# Designing a nanobody against a YbjN domain protein

The target is a YbjN domain-containing protein from Paracoccaceae, possibly a single domain of it: MPAGHTAAETLDAGDPGVVAAVMQGNGYRAELAYEADGQAYIGSATQGLNFEVDFYFCTGGRDCKLMAFLASFTLDEDVPVAMADTWNQEHIFGRAFLGQEPDRIYIDHVVLTEGGLTRENLAYVLSSWNNVIVEFADAIGYR

The starting binder is a nanobody (VHH) of 113 residues: QVQLVESGGGLVQPGRSLRLSCAASGYTYPFGIWAWYRQAPGKQRELVASILLDIMTNYADSVKGRFTISRDNGKNTVYLQMNSLKPEDTAVYYCNVNRKRYWGQGTQVTVSS

Predicted starting complex, target first:
């Protein structure tokens, strides 16, 4: 056996640059950026729907323990309170919630990055997110 | 509609303690990552501490060992215990949930001899 090899490859998914590179390799626009306070995020979109990936519990903008996919949608009318509850009762991927804006609804998905992820696991997360955000946009009447 | 309300700010002498509270009201689904931010006059807002459930916390280097973030078992209130306060801790402190999503109005903390 070659020395120093393992049977499986684990990505450092706590590094926003690594995550952005995987997203780009899967055909997503992935623009790594930092807030003024140093917190990292990735700006992206799929099928005309904008979203971002926010990183949490980081040290120096890296070694993040959690990332969250987040999209928001502004509707023509105030969002019915039951809209998020209905989605959440019927779906196990993508959590819907209301914000402080009366006409905006949000959907997110949280992934723990502590311990790393395989490239294949992250690709499944991206594929699932792509499907869920499109389904959500349709369900809330955005498109 | 979710509102976050901070309390517990005030004027204190260096070396003293304060405890800030943040309570959510009008709640539908404010589950997430709770945080305290602060902003001193003329400075950029900075993350002070964050917490997810009972499993993860993070602190700015400037407050480690002096400040403690915690939540109640009821899940709608988060605290910031601030010990050994310094003049450099003077700022408006903001409660936040999910980074860009839910913000409180802020509470003033002033540390002055």
């Amino acid at each position: 056996m070659p020395a120093g090899h393992t049977a499986a490859e684990t990505l450092d998914a706590g590094d926003p640059g690594v995550v952005a590179a995987v997203m780009q390799g899967n055909g997503y626009r992935a623009e790594l950026a930092y807030e003024a306070d140093g917190q990292a995020y990735i700006g992206s979109a799929t099928q005309g729907l904008n979203f971002e990936v926010d990183f949490y519990f980081c040290t120096g903008g890296r070694d993040c323990k959690l990332m969250a996919f987040l999209a928001s949608f502004t509707l023509d009318e105030d969002v019915p309170v039951a809209m998020a509850d209905t989605w959440n009762q019927e779906h196990i991927f993508g959590r819907a919630f209301l914000g402080q804006e009366p006409d905006r609804i949000y959907i997110d998905h949280v992934v723990l990055t502590e311990g790393g992820l395989t490239r294949e696991n992250l690709a499944y997360v991206l594929s699932s997110w792509n499907n869920v955000i499109v389904e959500f946009a349709d369900a809330i009447g955005y498109r | 509609q979710v509102q976050l309300v901070e309390s517990g700010g005030g004027l204190v002498q260096p070396g003293r303690s304060l405890r800030l509270s943040c309570a959510a009201s009008g709640y539908t689904y404010p589950f997430g990552i709770w945080a305290w931010y602060r902003q001193a006059p003329g400075k950029q807002r900075e993350l002070v501490a964050s917490i997810l459930l009972d499993i993860m916390t993070n602190y700015a280097d400037s407050v480690k060992g002096r400040f403690t973030i915690s939540r109640d078992n009821g899940k709608n209130t988060v605290y910031l215990q601030m010990n050994s306060l310094k003049p450099e801790d003077t700022a408006v402190y903001y409660c936040n949930v999910n980074r860009k999503r839910y913000w409180g109005q802020g509470t003033q903390v002033t540390v002055s001899s």

The site centres on target strands bearing acidic residues (Glu35, Glu52, Asp54) and aromatic ones (Tyr56, Phe97). Beside them lie Phe57, in a loop, and another loop running from Leu98 to Pro102. Initially, the binder's CDR1 and CDR2 meet the Phe57 region, while its CDR3 reaches the acids, Phe97 and the Leu98 loop.

Every structure and outcome here comes from computer prediction, and nothing has been measured in a laboratory. Numbering is sequential along each chain, not by an antibody scheme. Each trial alters the binder and is compared with the reference, the best design so far.

## Trial 1: Y102I

With Y102I, in CDR3, the binder is predicted to hold the target more tightly than the starting design. Tyrosine lay along target Phe97 to Gln100 and hydrogen-bonded to the Leu98 backbone. The smaller isoleucine touches only Gly99 and Gln100. Binder Lys100 now packs against target Glu35, while binder Arg99 loses its salt bridge to it. These contacts do not explain the gain. The variant becomes the reference.

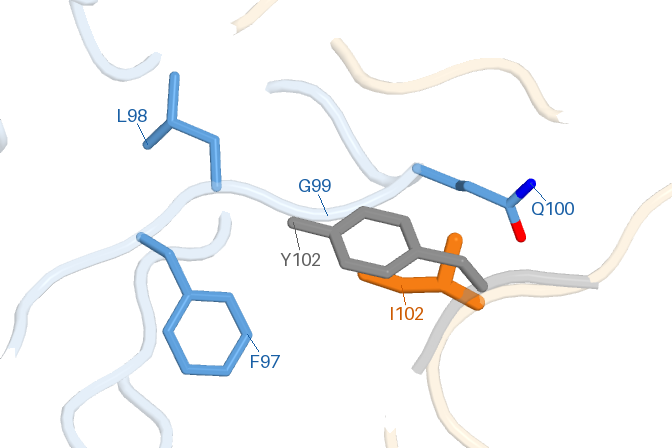
Y102I beside target Phe97 to Gln100, with the old side chain gray, the new one orange and target residues blue. Here and below, any dashes link polar atoms that lie close in one sampled model; the description keeps to bonds found in a majority of the models.

## Trial 2: I33K, M56Y, N58I, N98Y

Introduced together, I33K, M56Y, N58I and N98Y severely compromise the predicted affinity. No reliable binding pose emerges. In the reference, binder Ile33 rests on target Tyr56, Phe57 and Leu66, binder Met56 and Asn58 also meet Phe57, and binder Asn98 only grazes the target. A charged lysine may suit that hydrophobic patch poorly, but the changes cannot be separated.

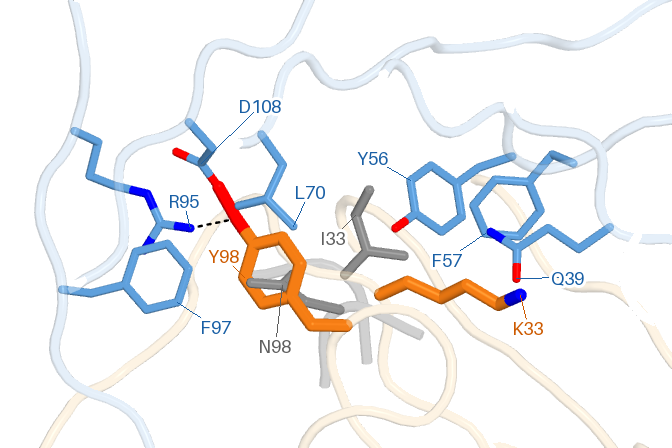
N98Y and I33K, with target residues including Tyr56, Phe57 and Phe97.

## Trial 3: Y27F, I51T

With Y27F and I51T, the modelled binding is much like that of the reference, which stays. In CDR1, Tyr27 lay against target Val81 and Phe97 and hydrogen-bonded to Asp85. Phenylalanine, lacking the hydroxyl, keeps no stable contact. Binder position 51 merely brushes target Phe57 either way. The tyrosine's contacts seem dispensable here.

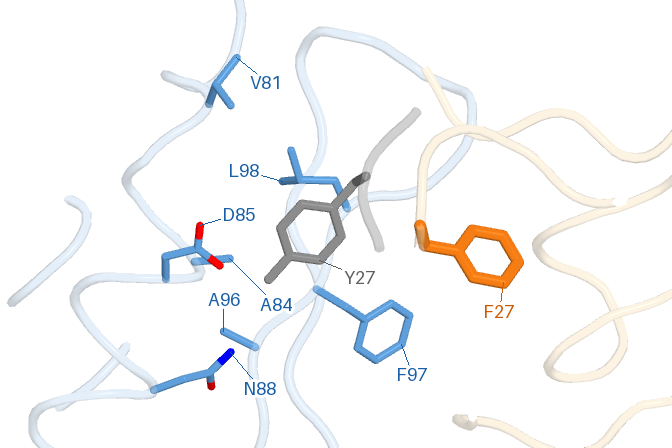
Y27F near target Val81, Asp85 and Phe97.

## Trial 4: S50N

Between the reference and the S50N variant, the prediction favors neither. In CDR2, serine hardly reaches target Phe57, whereas the longer asparagine leans on it. An added contact need not bring a gain, and the change is dropped.

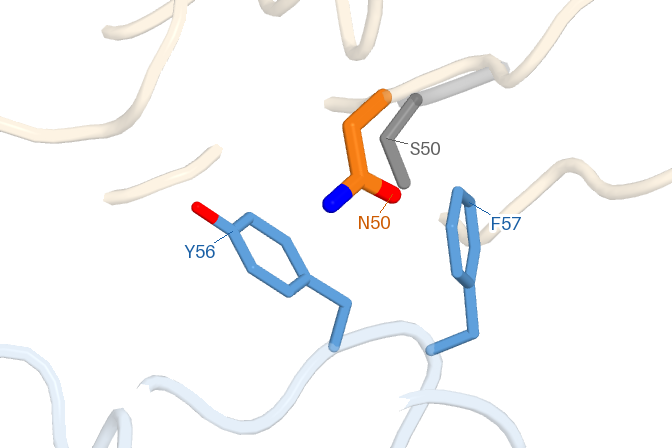
S50N beside target Tyr56 and Phe57.

## Trial 5: Y27L, G32P, I33D, I51Y

The binder is changed by Y27L, G32P, I33D and I51Y, and the predicted result is impaired binding. Binder Asp33 gives up isoleucine's hydrophobic contacts for a salt bridge with target Arg95, while the other new residues find no lasting partner. The pose shifts, bringing binder Arg99 near the like-charged Arg95 and breaking the hydrogen bond from binder Tyr37 to target Gln39. The new salt bridge apparently cannot offset the disruption.

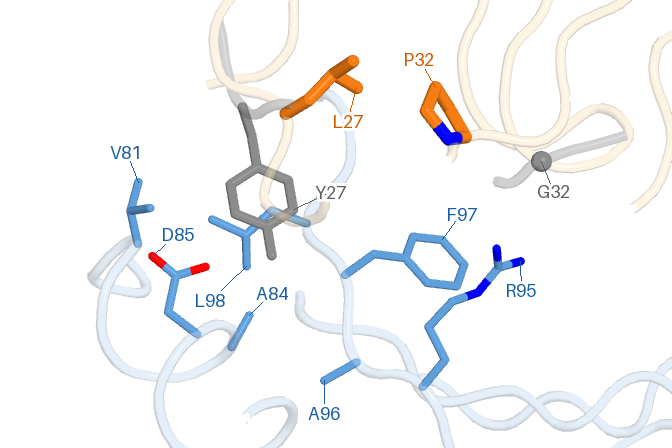
Y27L and G32P, with target residues including Val81, Arg95 and Phe97.

## Trial 6: F31Y

Adding F31Y should make no real difference to predicted binding. This CDR1 phenylalanine only skims target Arg95, and tyrosine makes no persistent contact, so its hydroxyl seems to have little to act on. The reference stays.

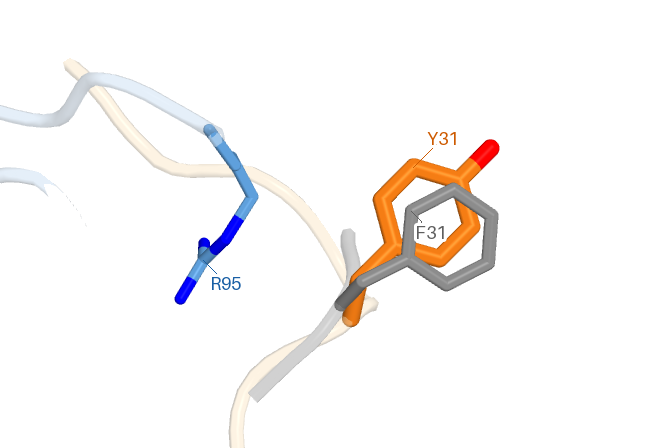
F31Y near target Arg95.

## Trial 7: L52Y, M56F, N58S, K100R

The combination L52Y, M56F, N58S and K100R is predicted to bind more tightly than the reference. In CDR2, Phe56 keeps methionine's contacts with target Phe57 and Lys65 and extends to Leu66 and Leu112. Binder Tyr52 and Ser58 stay against Phe57, although the hydrogen bond from position 58 to the target Cys58 backbone goes.

In CDR3, Lys100 paired with target Glu35 alone. Arginine, with its broad guanidinium group, also bridges to Glu52 and Asp54, and binder Arg99 regains its bridge to Glu35. Wider hydrophobic cover and fuller charge pairing are both plausible causes, but neither is isolated. All four changes enter the reference.

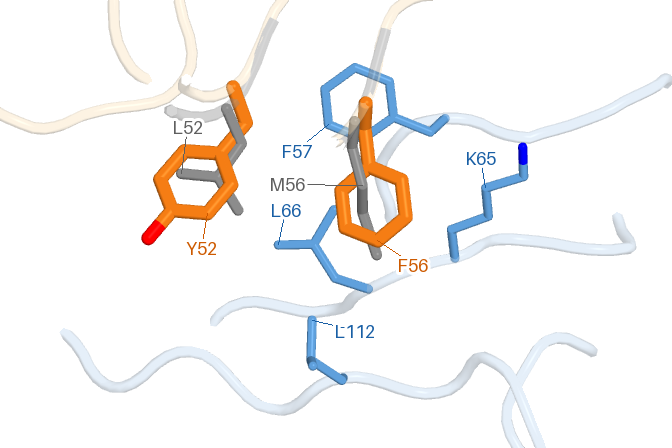
M56F and L52Y beside target Phe57, Lys65, Leu66 and Leu112.

## Trial 8: I33N, S50K

Introduced into the binder, I33N and S50K sharply reduce the predicted affinity. The variant has no convincing pose. Both original residues lay against target Phe57, with Ile33 also covering Tyr56 and Leu66. Burying an amide and a positive charge there is probably costly, though either change could dominate.

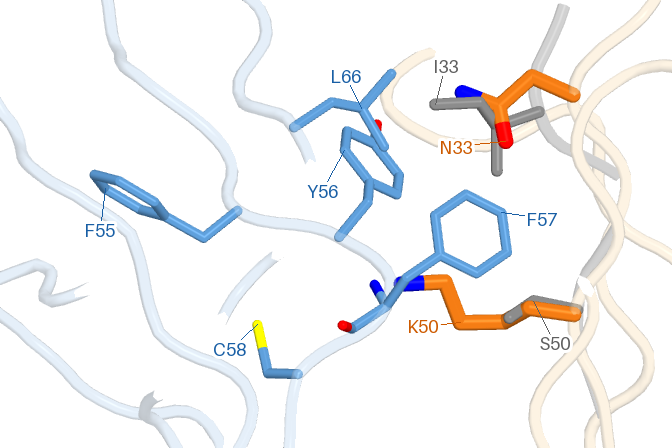
I33N and S50K near target Tyr56, Phe57 and Leu66, with the variant laid onto the earlier design's pose.

## Trial 9: S58G

With S58G, the binder is expected to hold the target much as the reference does. Removing the serine side chain leaves only a glancing contact with target Phe57, so this CDR2 position seems to contribute little. Serine is kept.

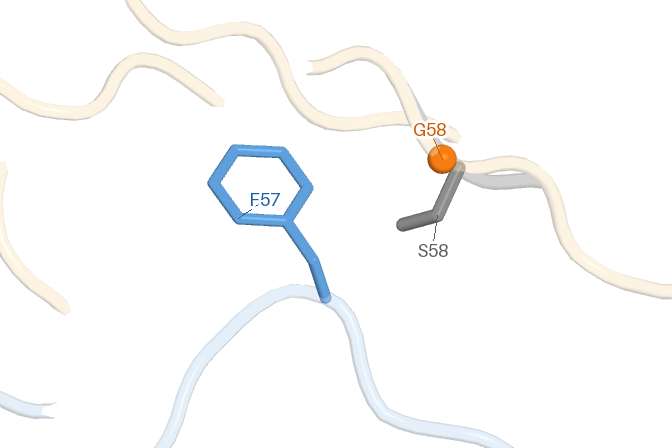
S58G beside target Phe57.

## Trial 10: Y52E, F56M, R99L, I102V

Of the reference and the variant carrying Y52E, F56M, R99L and I102V, the better predicted binder is the reference, by far. The variant cannot be placed with confidence. Leucine cannot replace binder Arg99's salt bridge to target Glu35 or its side chain's capacity for hydrogen bonding. Glutamate puts a charge where binder Tyr52 met target Phe57, and the other changes trim hydrophobic side chains. Several of these could contribute.

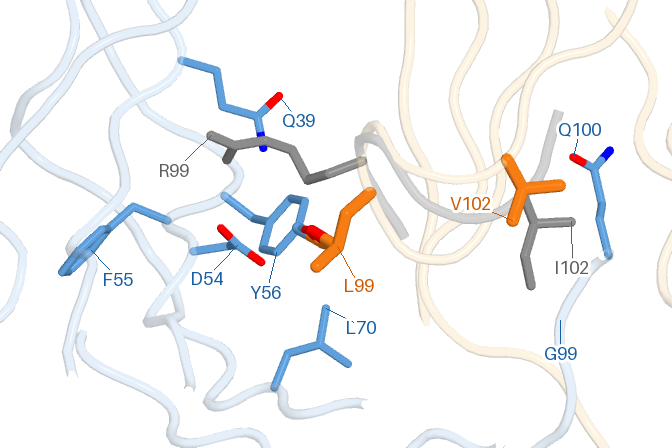
R99L and I102V, with target residues including Asp54, Tyr56 and Gln100.

## Trial 11: I33L

The binder is changed by I33L alone, and a large loss of binding is predicted. Leucine still meets target Tyr56 and Phe57 but misses Leu66. Farther off, binder Val2 loses target Gly99, and binder Tyr27 loses target Val81.

Leucine matches isoleucine in size and is similarly hydrophobic, but it branches farther from the backbone. This suggests that shape matters at position 33, perhaps by setting how the whole binder sits.

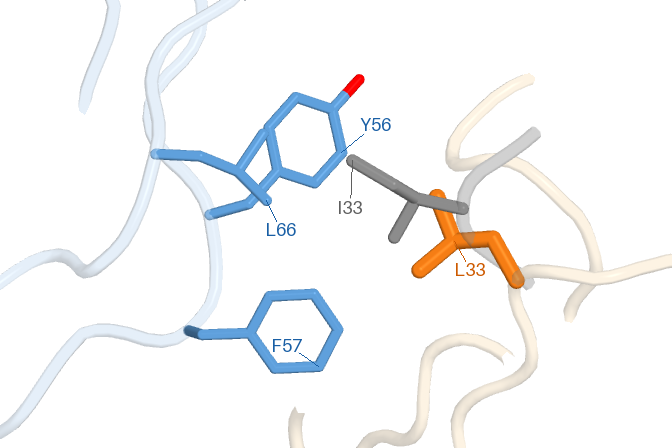
I33L against target Tyr56, Phe57 and Leu66.

## Trial 12: I102Y

Adding I102Y, which restores the original residue, should weaken predicted binding. Tyrosine recovers its contacts with target Phe97 and Leu98, including the hydrogen bond. However, binder Val2 loses its packing and backbone hydrogen bond with target Gly99, and binder Tyr27 leaves target Phe97. The bulky ring may gain contacts at its neighbours' expense, which would fit trial 1.

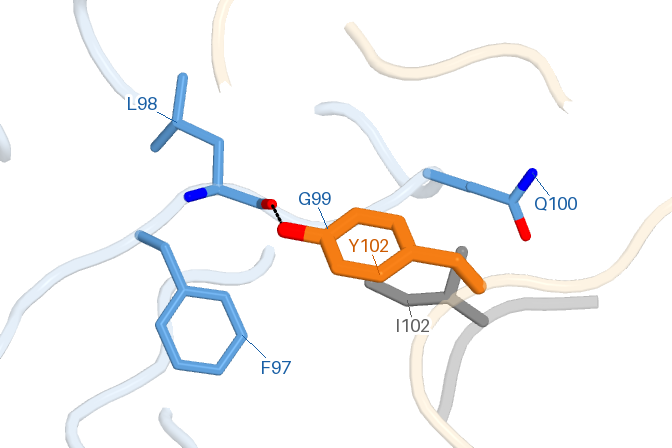
I102Y beside target Phe97 to Gln100.

## Trial 13: N98I, I102N

The CDR3 pair N98I and I102N is predicted to bind more tightly than the reference. Where binder Asn98 scarcely touched the target, isoleucine sits against the rings of Phe97 and Tyr106. Where binder Ile102 simply packed on the target loop, asparagine hydrogen-bonds with Gln100, Glu101 and Tyr106. Binder Arg99 also gains a salt bridge to target Asp54, though binder Trp103 loses its backbone bond to target Gln100.

Each new side chain seems matched to its surroundings, one hydrophobic and one polar, but their shares of the gain are unknown. Both are carried forward.

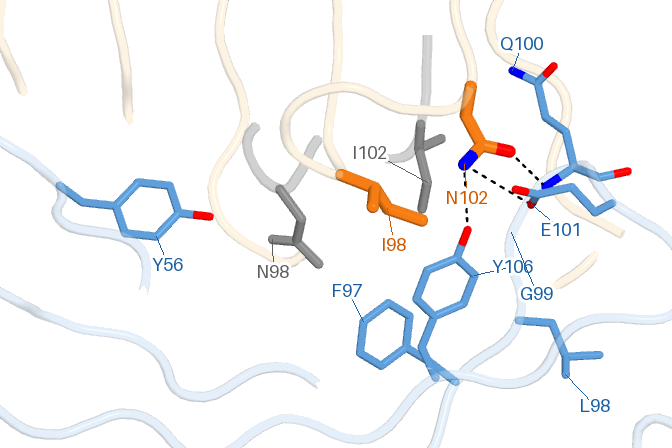
I102N and N98I, with target residues including Phe97, Gln100, Glu101 and Tyr106.

## Trial 14: R99Q

Introduced alone, R99Q gives a greatly compromised predicted affinity. This CDR3 arginine formed salt bridges with target Glu35 and Asp54, lay against Gln39 and Tyr56, and hydrogen-bonded to the backbone of Ala40 and Phe55. Glutamine, shorter and neutral, touches only target Leu70, and binder Leu47 also loses its hold. Arginine's charge and reach appear to anchor the interface.

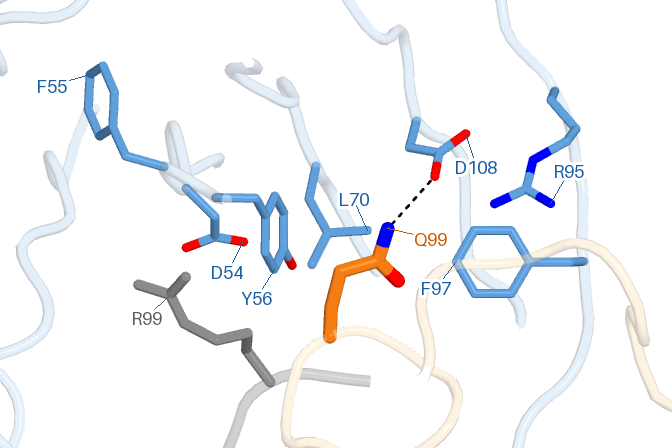
R99Q, with target residues including Asp54, Tyr56 and Leu70.

## Trial 15: P30I, L53D

With P30I and L53D, the modelled binding matches that of the reference, which stays. Binder Pro30 only grazed target Arg95, whereas Ile30 bonds to it through the backbone. Binder position 53 has no consistent contact either way. Binder Tyr52 gains target Leu66 and Leu112, while binder Phe56 loses Leu112 and binder Ile33 loses target Phe57. The gains and losses may cancel.

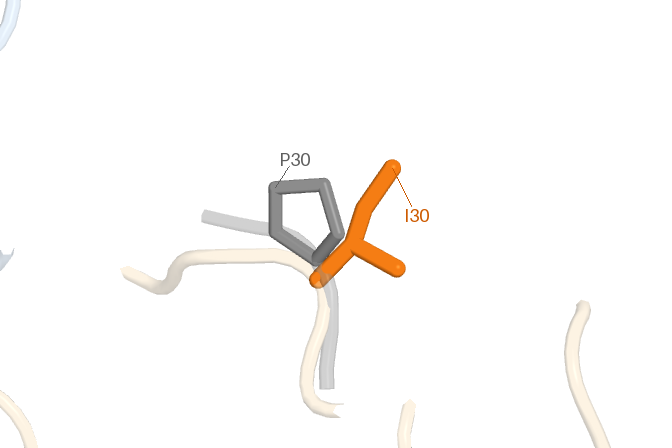
P30I, with no target residue close enough to be drawn.

## Trial 16: I33R, Y52F, F56L, S58D

Between the reference and the variant with I33R, Y52F, F56L and S58D, the prediction favors the reference. Binder Arg33 keeps only target Tyr56 among isoleucine's partners. Binder Phe52 spreads from target Phe57 to Leu66, Val110 and Leu112, binder Leu56 falls short of Leu112, and binder Asp58 stays on Phe57. Losing Ile33 is a likely cause, given trial 11, but is not isolated here.

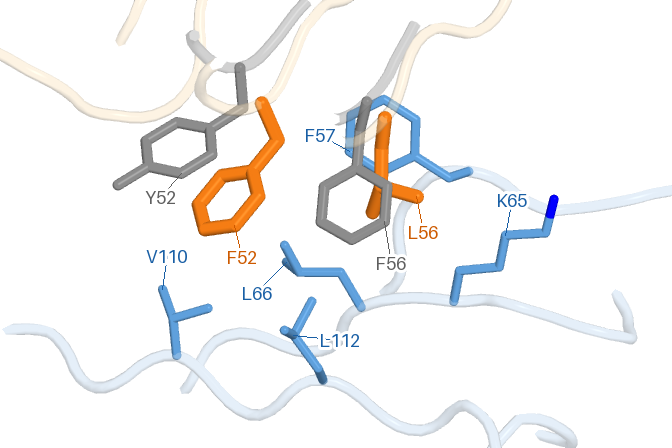
F56L and Y52F beside target Phe57, Lys65, Leu66, Val110 and Leu112.

## Trial 17: P30I

The binder is changed by P30I alone, with no net effect on predicted binding. The bond to target Arg95 from trial 15 does not recur, and isoleucine finds no regular partner, though binder Tyr29 gains a hydrogen bond to the target Leu98 backbone. Position 30 appears peripheral, and proline stays.

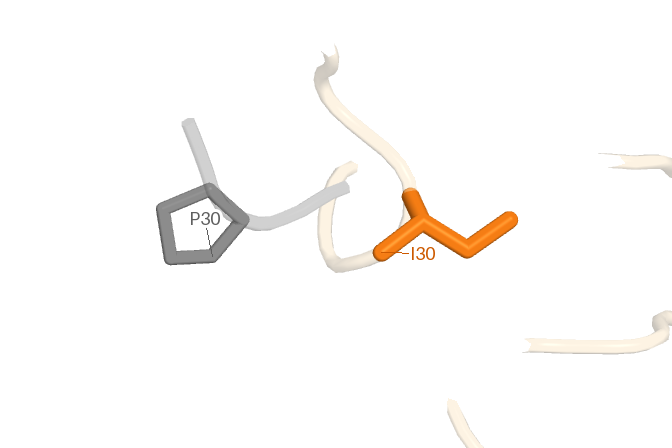
P30I, with the old binder laid onto the new pose and no target residue near enough to be drawn.

## Trial 18: P30D, I33Y, T57W, R100I

Adding P30D, I33Y, T57W and R100I should make predicted binding far weaker. Binder Ile100 abandons arginine's salt bridges with target Glu35, Glu52 and Asp54 and only brushes Phe97. Binder Tyr33 keeps target Tyr56 and Phe57 but misses Leu66, while binder positions 30 and 57 remain marginal. Framework contacts with target Ala36, Asp37 and Gln39 also disappear. The lost charge pairing and the altered fit at position 33 are the likeliest causes.

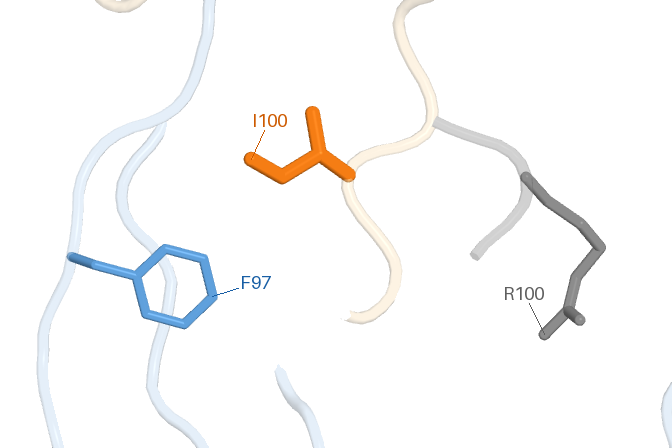
R100I near target Phe97, with the old binder laid onto the new pose.

## What this target wants

The best design is the reference from trial 13. It differs from the start by L52Y, M56F, N58S, N98I, K100R and Y102N, and is predicted to bind far better, with a confidently modelled interface.

Its sequence is: QVQLVESGGGLVQPGRSLRLSCAASGYTYPFGIWAWYRQAPGKQRELVASIYLDIFTSYADSVKGRFTISRDNGKNTVYLQMNSLKPEDTAVYYCNVIRRRNWGQGTQVTVSS

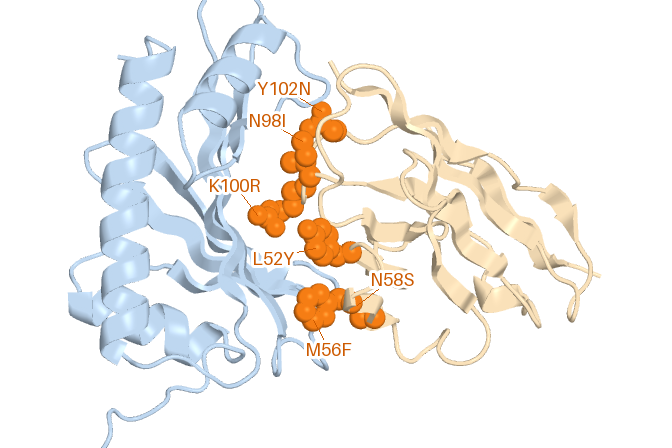
The whole final complex, with the target pale blue, the binder pale orange and side chains that differ from the start as orange spheres.

The predictions favor isoleucine at binder position 33, against target Tyr56, Phe57 and Leu66, and arginine at binder position 99, reaching target Glu35 and Asp54. Single changes give these two positions the firmest support.

With support from combined changes only, they also favor a second arginine at binder position 100, facing the acidic patch, and aromatic residues at 52 and 56 around target Phe57. Likewise, they favor hydrophobic Ile98 against target Phe97 and Tyr106, together with polar Asn102 beside target Gln100 and Glu101. Binder positions 30, 31 and 58 tolerate the single changes tried.

The predictions argue against replacing Ile33, even with leucine, against removing positive charge opposite the acids, and against tyrosine at position 102. Charged residues facing the Phe57 patch also look risky, although they were tried only in combination.